# Tuning a minibinder against Prosthecobacter VapC

The target is the ribonuclease VapC from Prosthecobacter.

Target sequence: MVLADTNVWVDFLKGKNSDQRLGQMLWAGEIVTHWIVIGELAVGGLANRGQFLSDLRELERVEAATERESLVLIENRKLYGRGIRWNDVQLLASCLIHHVPLWTHDRRLHDAAMELGCAWQG

Starting binder: MFEEIEELERRLEELLERAEDNDDDDEEGKKFKKLLKNLKLFVGLFYTRLKYQGEKGPEDRFEETVEMAFEALIDYLEKNEDDREKAE

Folding the sequences together gives this model.
């Protein structure tokens, strides 16, 4: 089970990921989603918008962390001042709480996930 | 190609609805429903990718991917049907 970050989905839609791992993992039932990722995709320019968002909602979901849990993570792991967005912190928190690896194409977020022990390296 | 994918999605939805109405609660029936749901999701998401990019790319052999997935589902069903027929 792996949580795919927004930029993984965007790269899939644009065809930038030539190894097709996202597609293979979707068929294997290995991809989970998060409502933050759905929201970030929803505010973007989407082709086939209605079906795409409906399909994302059909995926298994990692539960969101609370505001308190996310803020505690920022302080305890010093995730401030590093170019990590609030939405990124919420993905990290969910992944840590629920023991789900985070797949991201953003180097800074990947490095933070490596430090926390939740990066998908696959 | 888009029309063929749309018909495939409709057929997969029909199969999923019939599978969910089935009273088979065993682990093999649950696995079949999950595989069918995942295939439906894969086909829908791949359709969205095609609409983003246009229909063809070097890695986008949709028909081969779907055939492989259907062969896996058919093999699963034939194993279970053969076992049931022999038991009867």
């Amino acid at each position: 089970m792996v949580l795919a970050d927004t930029n993984v989905w965007v790269d899939f839609l644009k065809g930038k990921n030539s190894d097709q791992r996202l597609g293979q993992m979707l068929w294997a039932g290995e991809i989970v989603t998060h409502w933050i990722v759905i929201g970030e995709l929803a505010v973007g320019g989407l082709a086939n918008r209605g079906q795409f968002l409906s399909d994302l909602r059909e995926l298994e979901r990692v539960e969101a962390a609370t505001e308190r849990e996310s803020l505690v993570l920022i302080e305890n792991r010093k995730l401030y001042g590093r170019g990590i967005r609030w939405n990124d912190v919420q993905l990290l928190a969910s992944c840590l709480i629920h023991h789900v690896p985070l797949w991201t194409h953003d180097r800074r977020l990947h490095d933070a996930a490596m430090e926390l022990g939740c990066a998908w390296q696959g | 190609m888009f029309e063929e994918i749309e018909e495939l999605e409709r057929r997969l939805e029909e199969l999923l609805e019939r599978a969910e109405d089935n009273d088979d609660d065993d682990e093999e029936g649950k696995k079949f429903k999950k595989l069918l749901k995942n295939l439906k999701l894969f086909v829908g998401l791949f359709y969205t990718r095609l609409k983003y990019q246009g229909e063809k790319g070097p890695e986008d052999r949709f028909e081969e991917t779907v055939e492989m997935a259907f062969e896996a589902l058919i093999d699963y069903l034939e194993k279970n049907e053969d076992d049931r027929e022999k038991a009867e």

Every structure and every shift in binding described here is a computational prediction, and none has been checked by experiment.

## The contact with target Trp27

The first candidate is p.Leu35Ile + p.Ala69Lys. Binder Leu35, in helix 2, has no lasting contact with the target, while Ala69, in helix 3, rests against target Trp27. The predicted consequence is stronger binding, so this becomes the parent sequence, the best design so far and the base for further swaps. Neither new side chain holds on to the target, but binder Phe42 now reaches target Leu26, and binder Phe62 reaches target Gln20. The benefit may be indirect, and we cannot assign it to either swap.

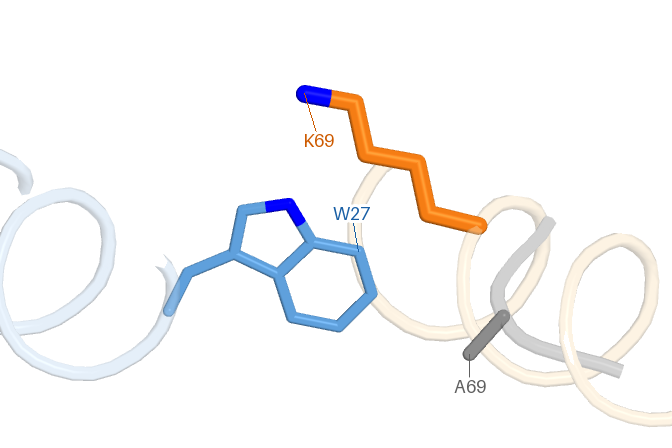
The p.Ala69Lys swap beside target Trp27, with the old binder laid onto the new pose, the old side chain gray, the new one orange and the target blue. The close-ups each come from a single predicted structure, whose polar contacts are dashed; the text counts only contacts that most of the models share.

## Helix 2 and the surface around target Asp55

Next is p.Leu41Met, at a helix 2 leucine that lies against target Asp55 and Leu59. With this swap, affinity will probably decrease, and the parent sequence stays. The binder cannot be placed reliably on the target, so there are no contacts to explain why so conservative a change costs anything.

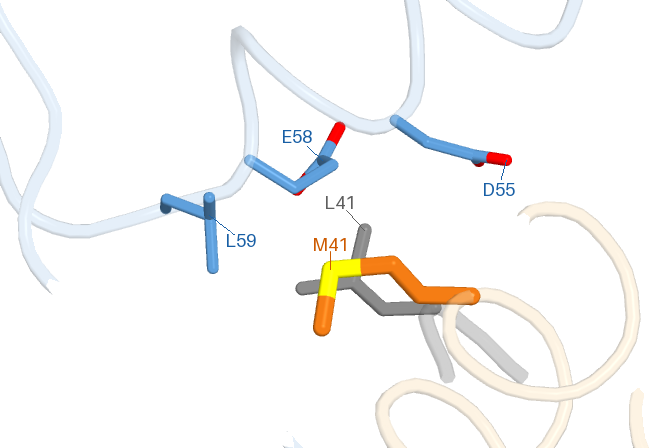
The p.Leu41Met swap with target Asp55, Glu58 and Leu59.

In p.Glu9Asp + p.Lys51Ala + p.Asp60Val, the binder changes Glu9, which hydrogen-bonds to target Gln51, Lys51, which leans on target Asn48, and Asp60, a loop residue with no regular partner. With these introduced, predicted affinity falls and the candidate is dropped. Its docking is uncertain. Shortening both contacting side chains could leave their partners out of reach, though the loop swap may also contribute.

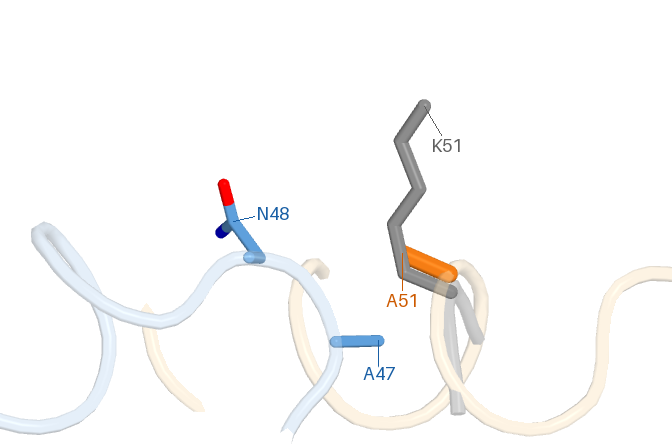
The p.Lys51Ala swap with target Ala47 and Asn48.

With p.Leu41Ala we return to the leucine against target Asp55 and Leu59. This variant is predicted to engage the target less strongly than the parent sequence, and is not kept. No trustworthy binding mode emerges, but a lone methyl group presumably covers too little of the surface that leucine buries.

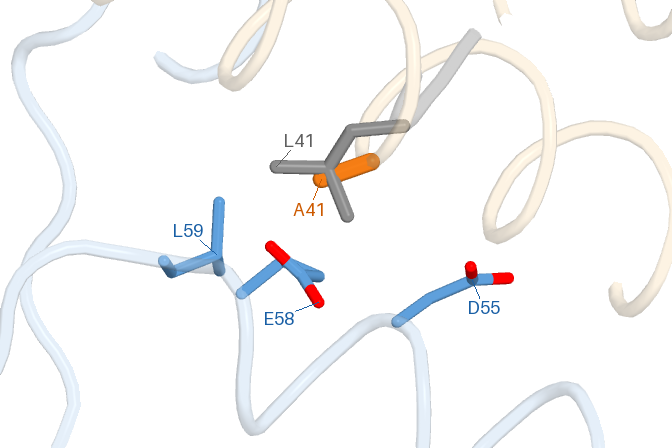
The p.Leu41Ala swap with target Asp55, Glu58 and Leu59.

The candidate p.Gly44Asn + p.Arg49Ile + p.Tyr52Val works further along helix 2. Binder Gly44 grazes target Gln51 and Asp55. Arg49 lies across target Phe12 and Leu13 and hydrogen-bonds to the Phe12 backbone, and Tyr52 covers target Leu13 and Lys14. The computed result for binding is a large loss, so the parent sequence stands. The complex is too uncertain to inspect. Isoleucine cannot make the arginine's hydrogen bond, valine lacks the tyrosine's reach, and asparagine adds bulk close to the target, so any of them could be responsible.

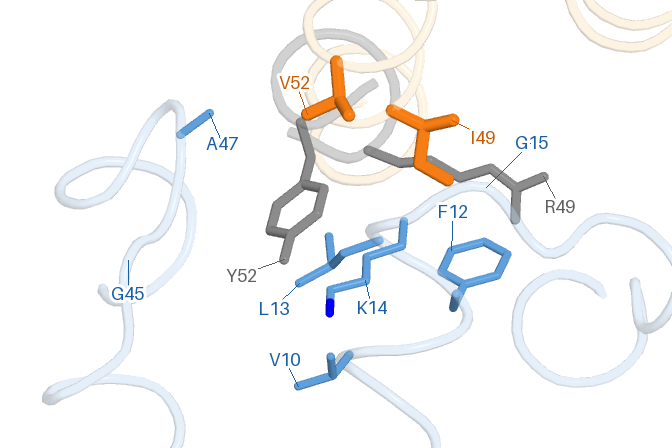
The p.Arg49Ile and p.Tyr52Val swaps with the target surface around Phe12, Leu13 and Lys14.

Now take p.Glu9Arg + p.Leu39Arg + p.Leu41Met. In the parent sequence, Glu9 hydrogen-bonds to target Gln51, Leu39 touches target Trp27, and Leu41 meets target Asp55 and Leu59. The modelled consequence is strengthened binding, and all three swaps are carried forward.

The binder shifts on the target. Its Arg9 lies along target Gln51 and forms a salt bridge with Asp55, while Arg39 keeps the Trp27 contact and adds a hydrogen bond to that residue's backbone. Met41 keeps the leucine's partners and extends to target Trp9, Leu26, Phe52 and Leu56. Methionine alone was predicted to weaken binding, so its value seems to depend on context. Perhaps the arginines favor a position from which its flexible chain can enter this hydrophobic patch.

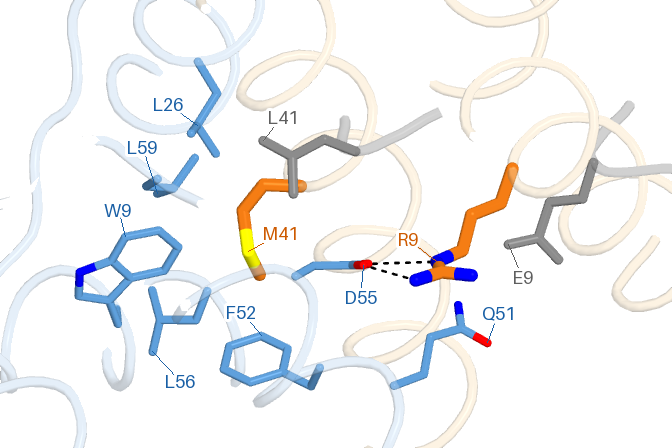
The p.Leu41Met and p.Glu9Arg swaps with target Trp9, Leu26, Gln51, Phe52, Asp55, Leu56 and Leu59.

The pair p.Met41Val + p.Lys69Ile replaces that methionine and a binder lysine that only brushes target Trp27. Affinity will probably stay put, and the parent sequence is retained. Val41 keeps the methionine's partners except target Phe52, while Ile69 finds no lasting contact. In this setting, a shorter hydrophobic side chain at 41 appears sufficient.

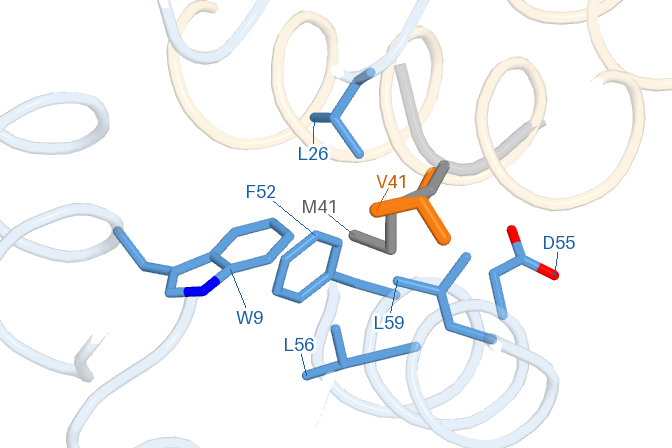
The p.Met41Val swap with target Trp9, Leu26, Phe52, Asp55, Leu56 and Leu59.

## The acidic edge and the neighboring hydrophobic patch

The swap p.Leu16Met concerns a helix 1 leucine just within reach of target Glu58. With it introduced, computed affinity holds steady, and the swap is not adopted. Met16 has no consistent partner, which suggests that this position lies too far out for a similar side chain to matter.

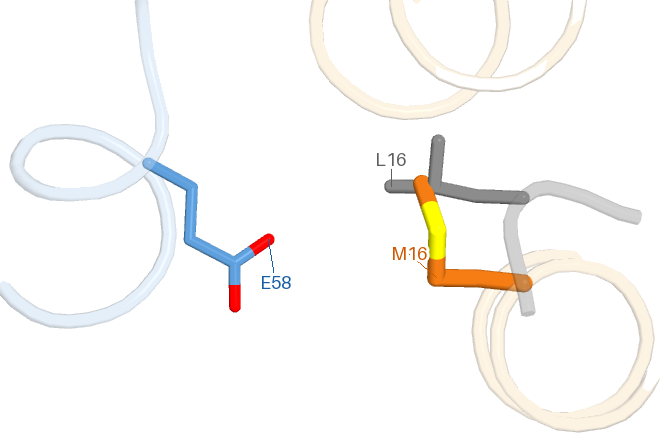
The p.Leu16Met swap near target Glu58.

Next comes p.Lys40Ser + p.Gln53Glu + p.Leu73Val. Binder Lys40 forms salt bridges with target Asp55 and Glu58, Gln53 hydrogen-bonds to the backbone of target Lys14, and Leu73 sits against target Trp27. This variant is predicted to engage the target far less strongly than the parent sequence, and is discarded. Its placement is unresolved, so we can only reason from chemistry. Serine removes a positive charge facing acidic residues, glutamate lacks glutamine's hydrogen-bond donor, and valine is shorter than leucine. Their shares of the loss cannot be separated.

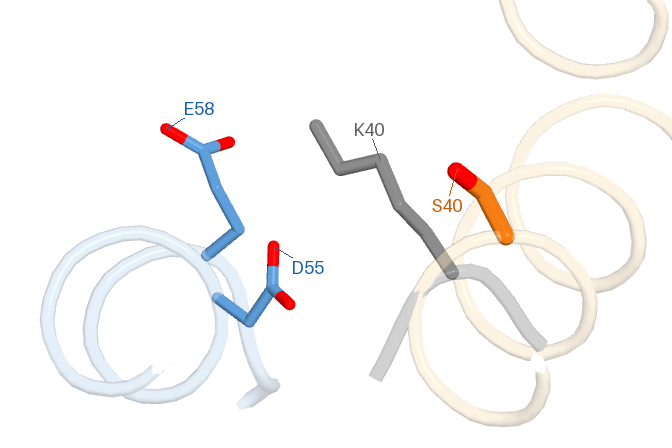
The p.Lys40Ser swap with target Asp55 and Glu58.

In p.Arg39Gln + p.Leu45Gln + p.Lys69Arg, binder Arg39 starts out holding the ring and backbone of target Trp27, which Lys69 skims. Leu45 nestles among target Trp9, Phe12, Leu13, Leu22 and Phe52. The predicted result for binding is parity, so the parent sequence stays. Gln39 preserves both Trp27 interactions, so the hydrogen bond does not need a charge. Gln45 keeps only target Phe12 and Leu13, but Arg69 settles against Trp27, and binder Gly44 and Thr48 gain hydrogen bonds to target Gln51 and Asn48, respectively. These gains may offset the lost packing.

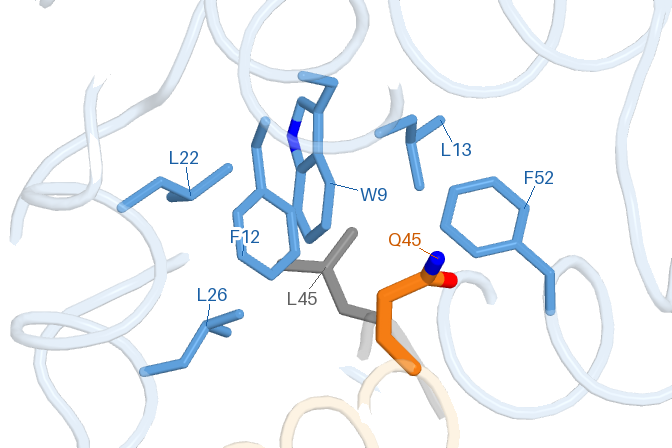
The p.Leu45Gln swap with target Trp9, Phe12, Leu13, Leu22, Leu26 and Phe52.

## Helix 1 opposite target Glu58 and Gln51

The swap p.Glu13Arg reverses the charge of a binder glutamate that sits close to target Glu58. The expected consequence is stronger binding, and this becomes the parent sequence. Arg13 makes no persistent contact, so relief of repulsion between the two acids is the likeliest explanation. Elsewhere, binder Asn38 gains a hydrogen bond to the backbone of target Leu26, and binder Leu45 packs against that leucine, although binder Lys40 loses its salt bridge to target Asp55.

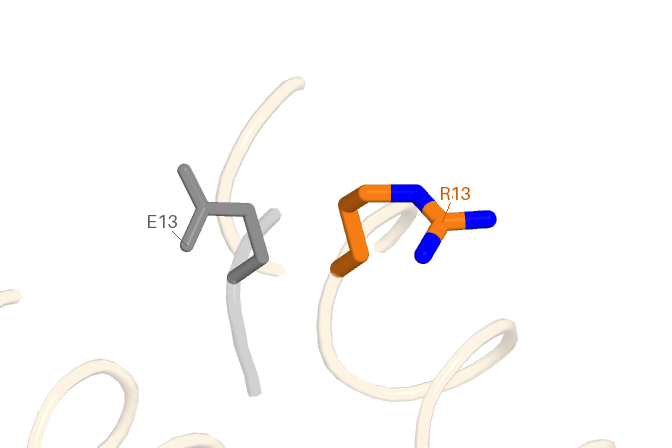
The p.Glu13Arg swap, with no target residue near enough to be drawn.

With p.Glu6Gln, the binder changes a glutamate that has no regular partner on the target. Affinity will probably increase, and the swap is carried forward. Gln6 hydrogen-bonds to target Gln51, apparently taking over from binder Arg9, and binder Lys40 forms a salt bridge with target Glu58. The amide can both donate and accept hydrogen bonds, and shedding another negative charge plausibly suits this acidic surface.

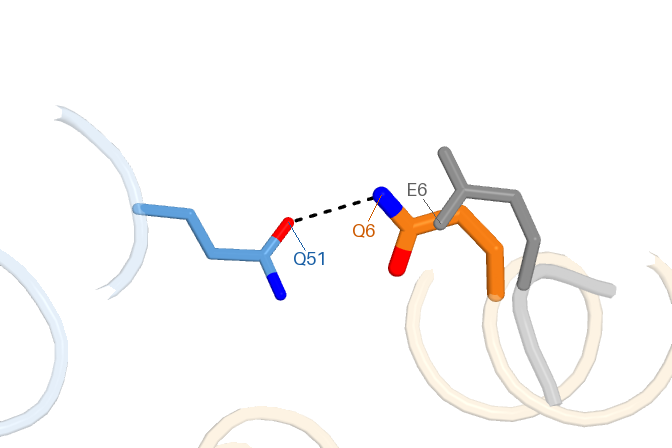
The p.Glu6Gln swap with target Gln51.

## The central face and its helix 3 flank

The candidate p.Phe46Leu replaces a helix 2 ring that lies against target Phe12 and Gly23. With leucine introduced, predicted affinity falls sharply, and the parent sequence stands. Leu46 only grazes Phe12 and misses Gly23, and binder Asn38 loses its hydrogen bond to target Leu26. Glycine leaves room on a helix surface, and a broad aromatic ring probably fills that space in a way leucine cannot.

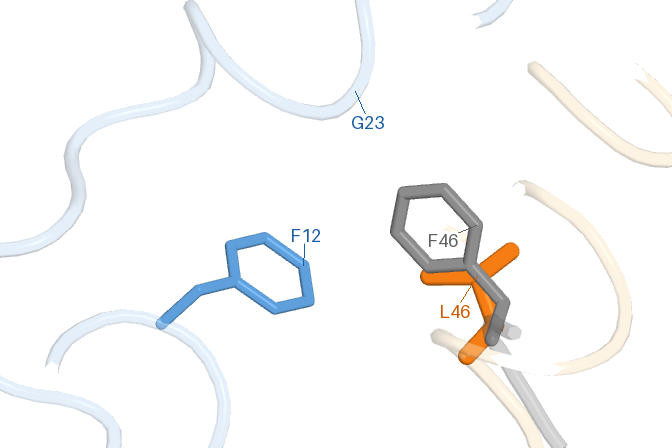
The p.Phe46Leu swap with target Phe12 and Gly23.

In p.Gln6Leu + p.Thr48Ile + p.Leu73Ala, the outgoing Gln6 hydrogen-bonds to target Gln51, Thr48 hydrogen-bonds to target Asn48 and touches Phe52, and Leu73 meets target Trp27. The variant is modelled as engaging the target less strongly than the parent sequence, and is set aside. The binder shifts, with Ile48 and Ala73 still touching the same partners and Leu6 hardly reaching Gln51. The hydrogen bonds from positions 6 and 48 are gone, a plausible cause, though no swap is isolated.

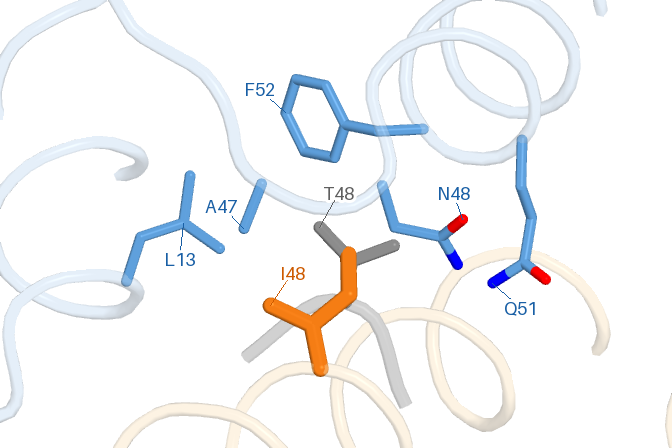
The p.Thr48Ile swap with target Leu13, Ala47, Asn48, Gln51 and Phe52.

Then comes p.Asn38Thr + p.Phe46Ile + p.Glu63Leu. Binder Asn38 bonds to the backbone of target Leu26, Phe46 covers target Phe12 and Gly23, and the loop residue Glu63 touches target Gln20 near the like charge of Asp19. The computed result for binding is a loss, and nothing is kept. Thr38 preserves the hydrogen bond and adds contact with target Gly29, Ile46 reaches only Phe12, and Leu63 loses touch with the target. The missing ring is again the natural suspect, perhaps partly offset by removing the acid near Asp19.

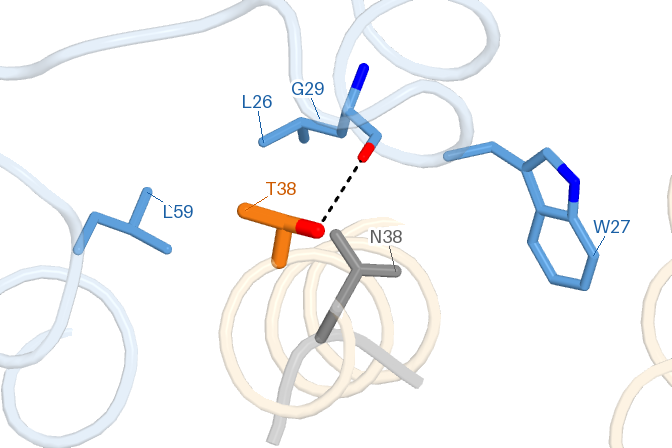
The p.Asn38Thr swap with target Leu26, Trp27, Gly29 and Leu59.

The swap p.Phe70Ala trims a helix 3 residue with no stable target contact. The predicted consequence is greatly weakened binding, so the parent sequence stays. Ala70 only brushes target Trp27, but binder Phe46 comes away from target Phe12 and Gly23. Phe70 may therefore brace the binder from within, holding the contacting side chains in place.

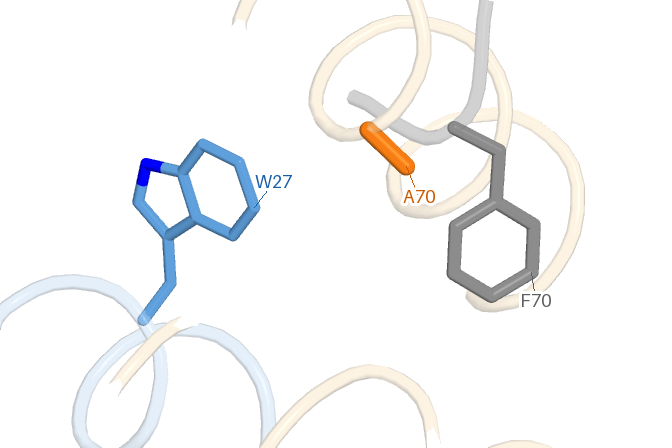
The p.Phe70Ala swap near target Trp27.

With p.Leu45Ala, the binder shortens a side chain surrounded by target Trp9, Phe12, Leu26, Phe52 and Asp55. Affinity will probably decrease, and the swap is not adopted. Ala45 keeps only Phe12 and Phe52, and neighboring binder Phe46 loses target Gly23. Since glutamine was tolerated here alongside other swaps, side-chain size may matter as well as hydrophobicity.

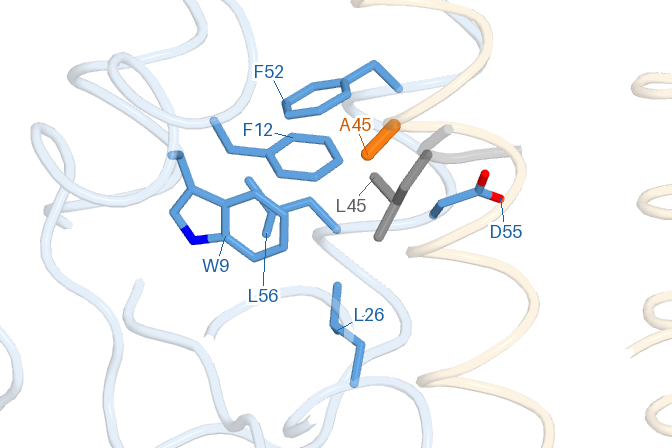
The p.Leu45Ala swap with target Trp9, Phe12, Leu26, Phe52, Asp55 and Leu56.

## What VapC wants from a binder

The best design carries p.Glu6Gln + p.Glu9Arg + p.Glu13Arg + p.Leu35Ile + p.Leu39Arg + p.Leu41Met + p.Ala69Lys. It is predicted to bind far better than the starting binder, through a confidently modelled interface.

Final binder: MFEEIQELRRRLRELLERAEDNDDDDEEGKKFKKILKNRKMFVGLFYTRLKYQGEKGPEDRFEETVEMKFEALIDYLEKNEDDREKAE

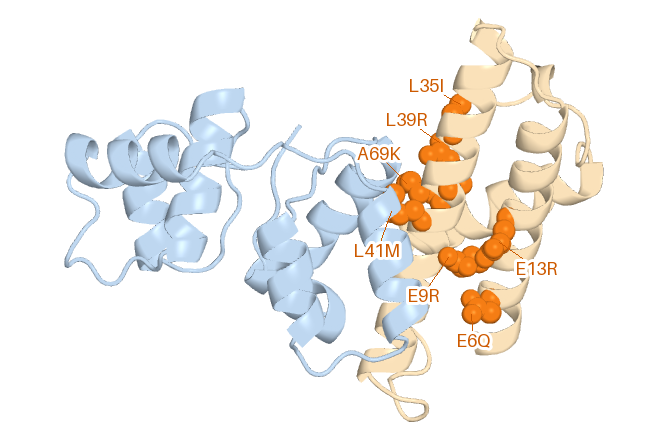
The whole final complex, with the target pale blue, the binder pale orange and side chains that differ from the start as orange spheres.

The predictions favor a hydrophobic center on binder helix 2: an aromatic ring at 46 against target Phe12 and Gly23, a leucine-sized side chain at 45 among target Trp9, Leu26 and Phe52, and methionine or valine at 41, depending on its surroundings. Binder Phe42 and Leu73 cover target Trp27, and Phe70 seems to be needed as internal support.

Around this center, the models favor hydrogen-bond donors at binder positions 38, 39, 49 and 53 to meet the target backbone, Tyr52 over target Leu13 and Lys14, and polar residues at 6 and 48 for target Gln51 and Asn48. Much of that evidence comes from combined swaps. Toward target Asp55 and Glu58, they favor positive charge at binder positions 9, 13 and 40. The things to avoid are acids facing that edge, aliphatic replacements for Phe46, and alanine at 41, 45 or 70.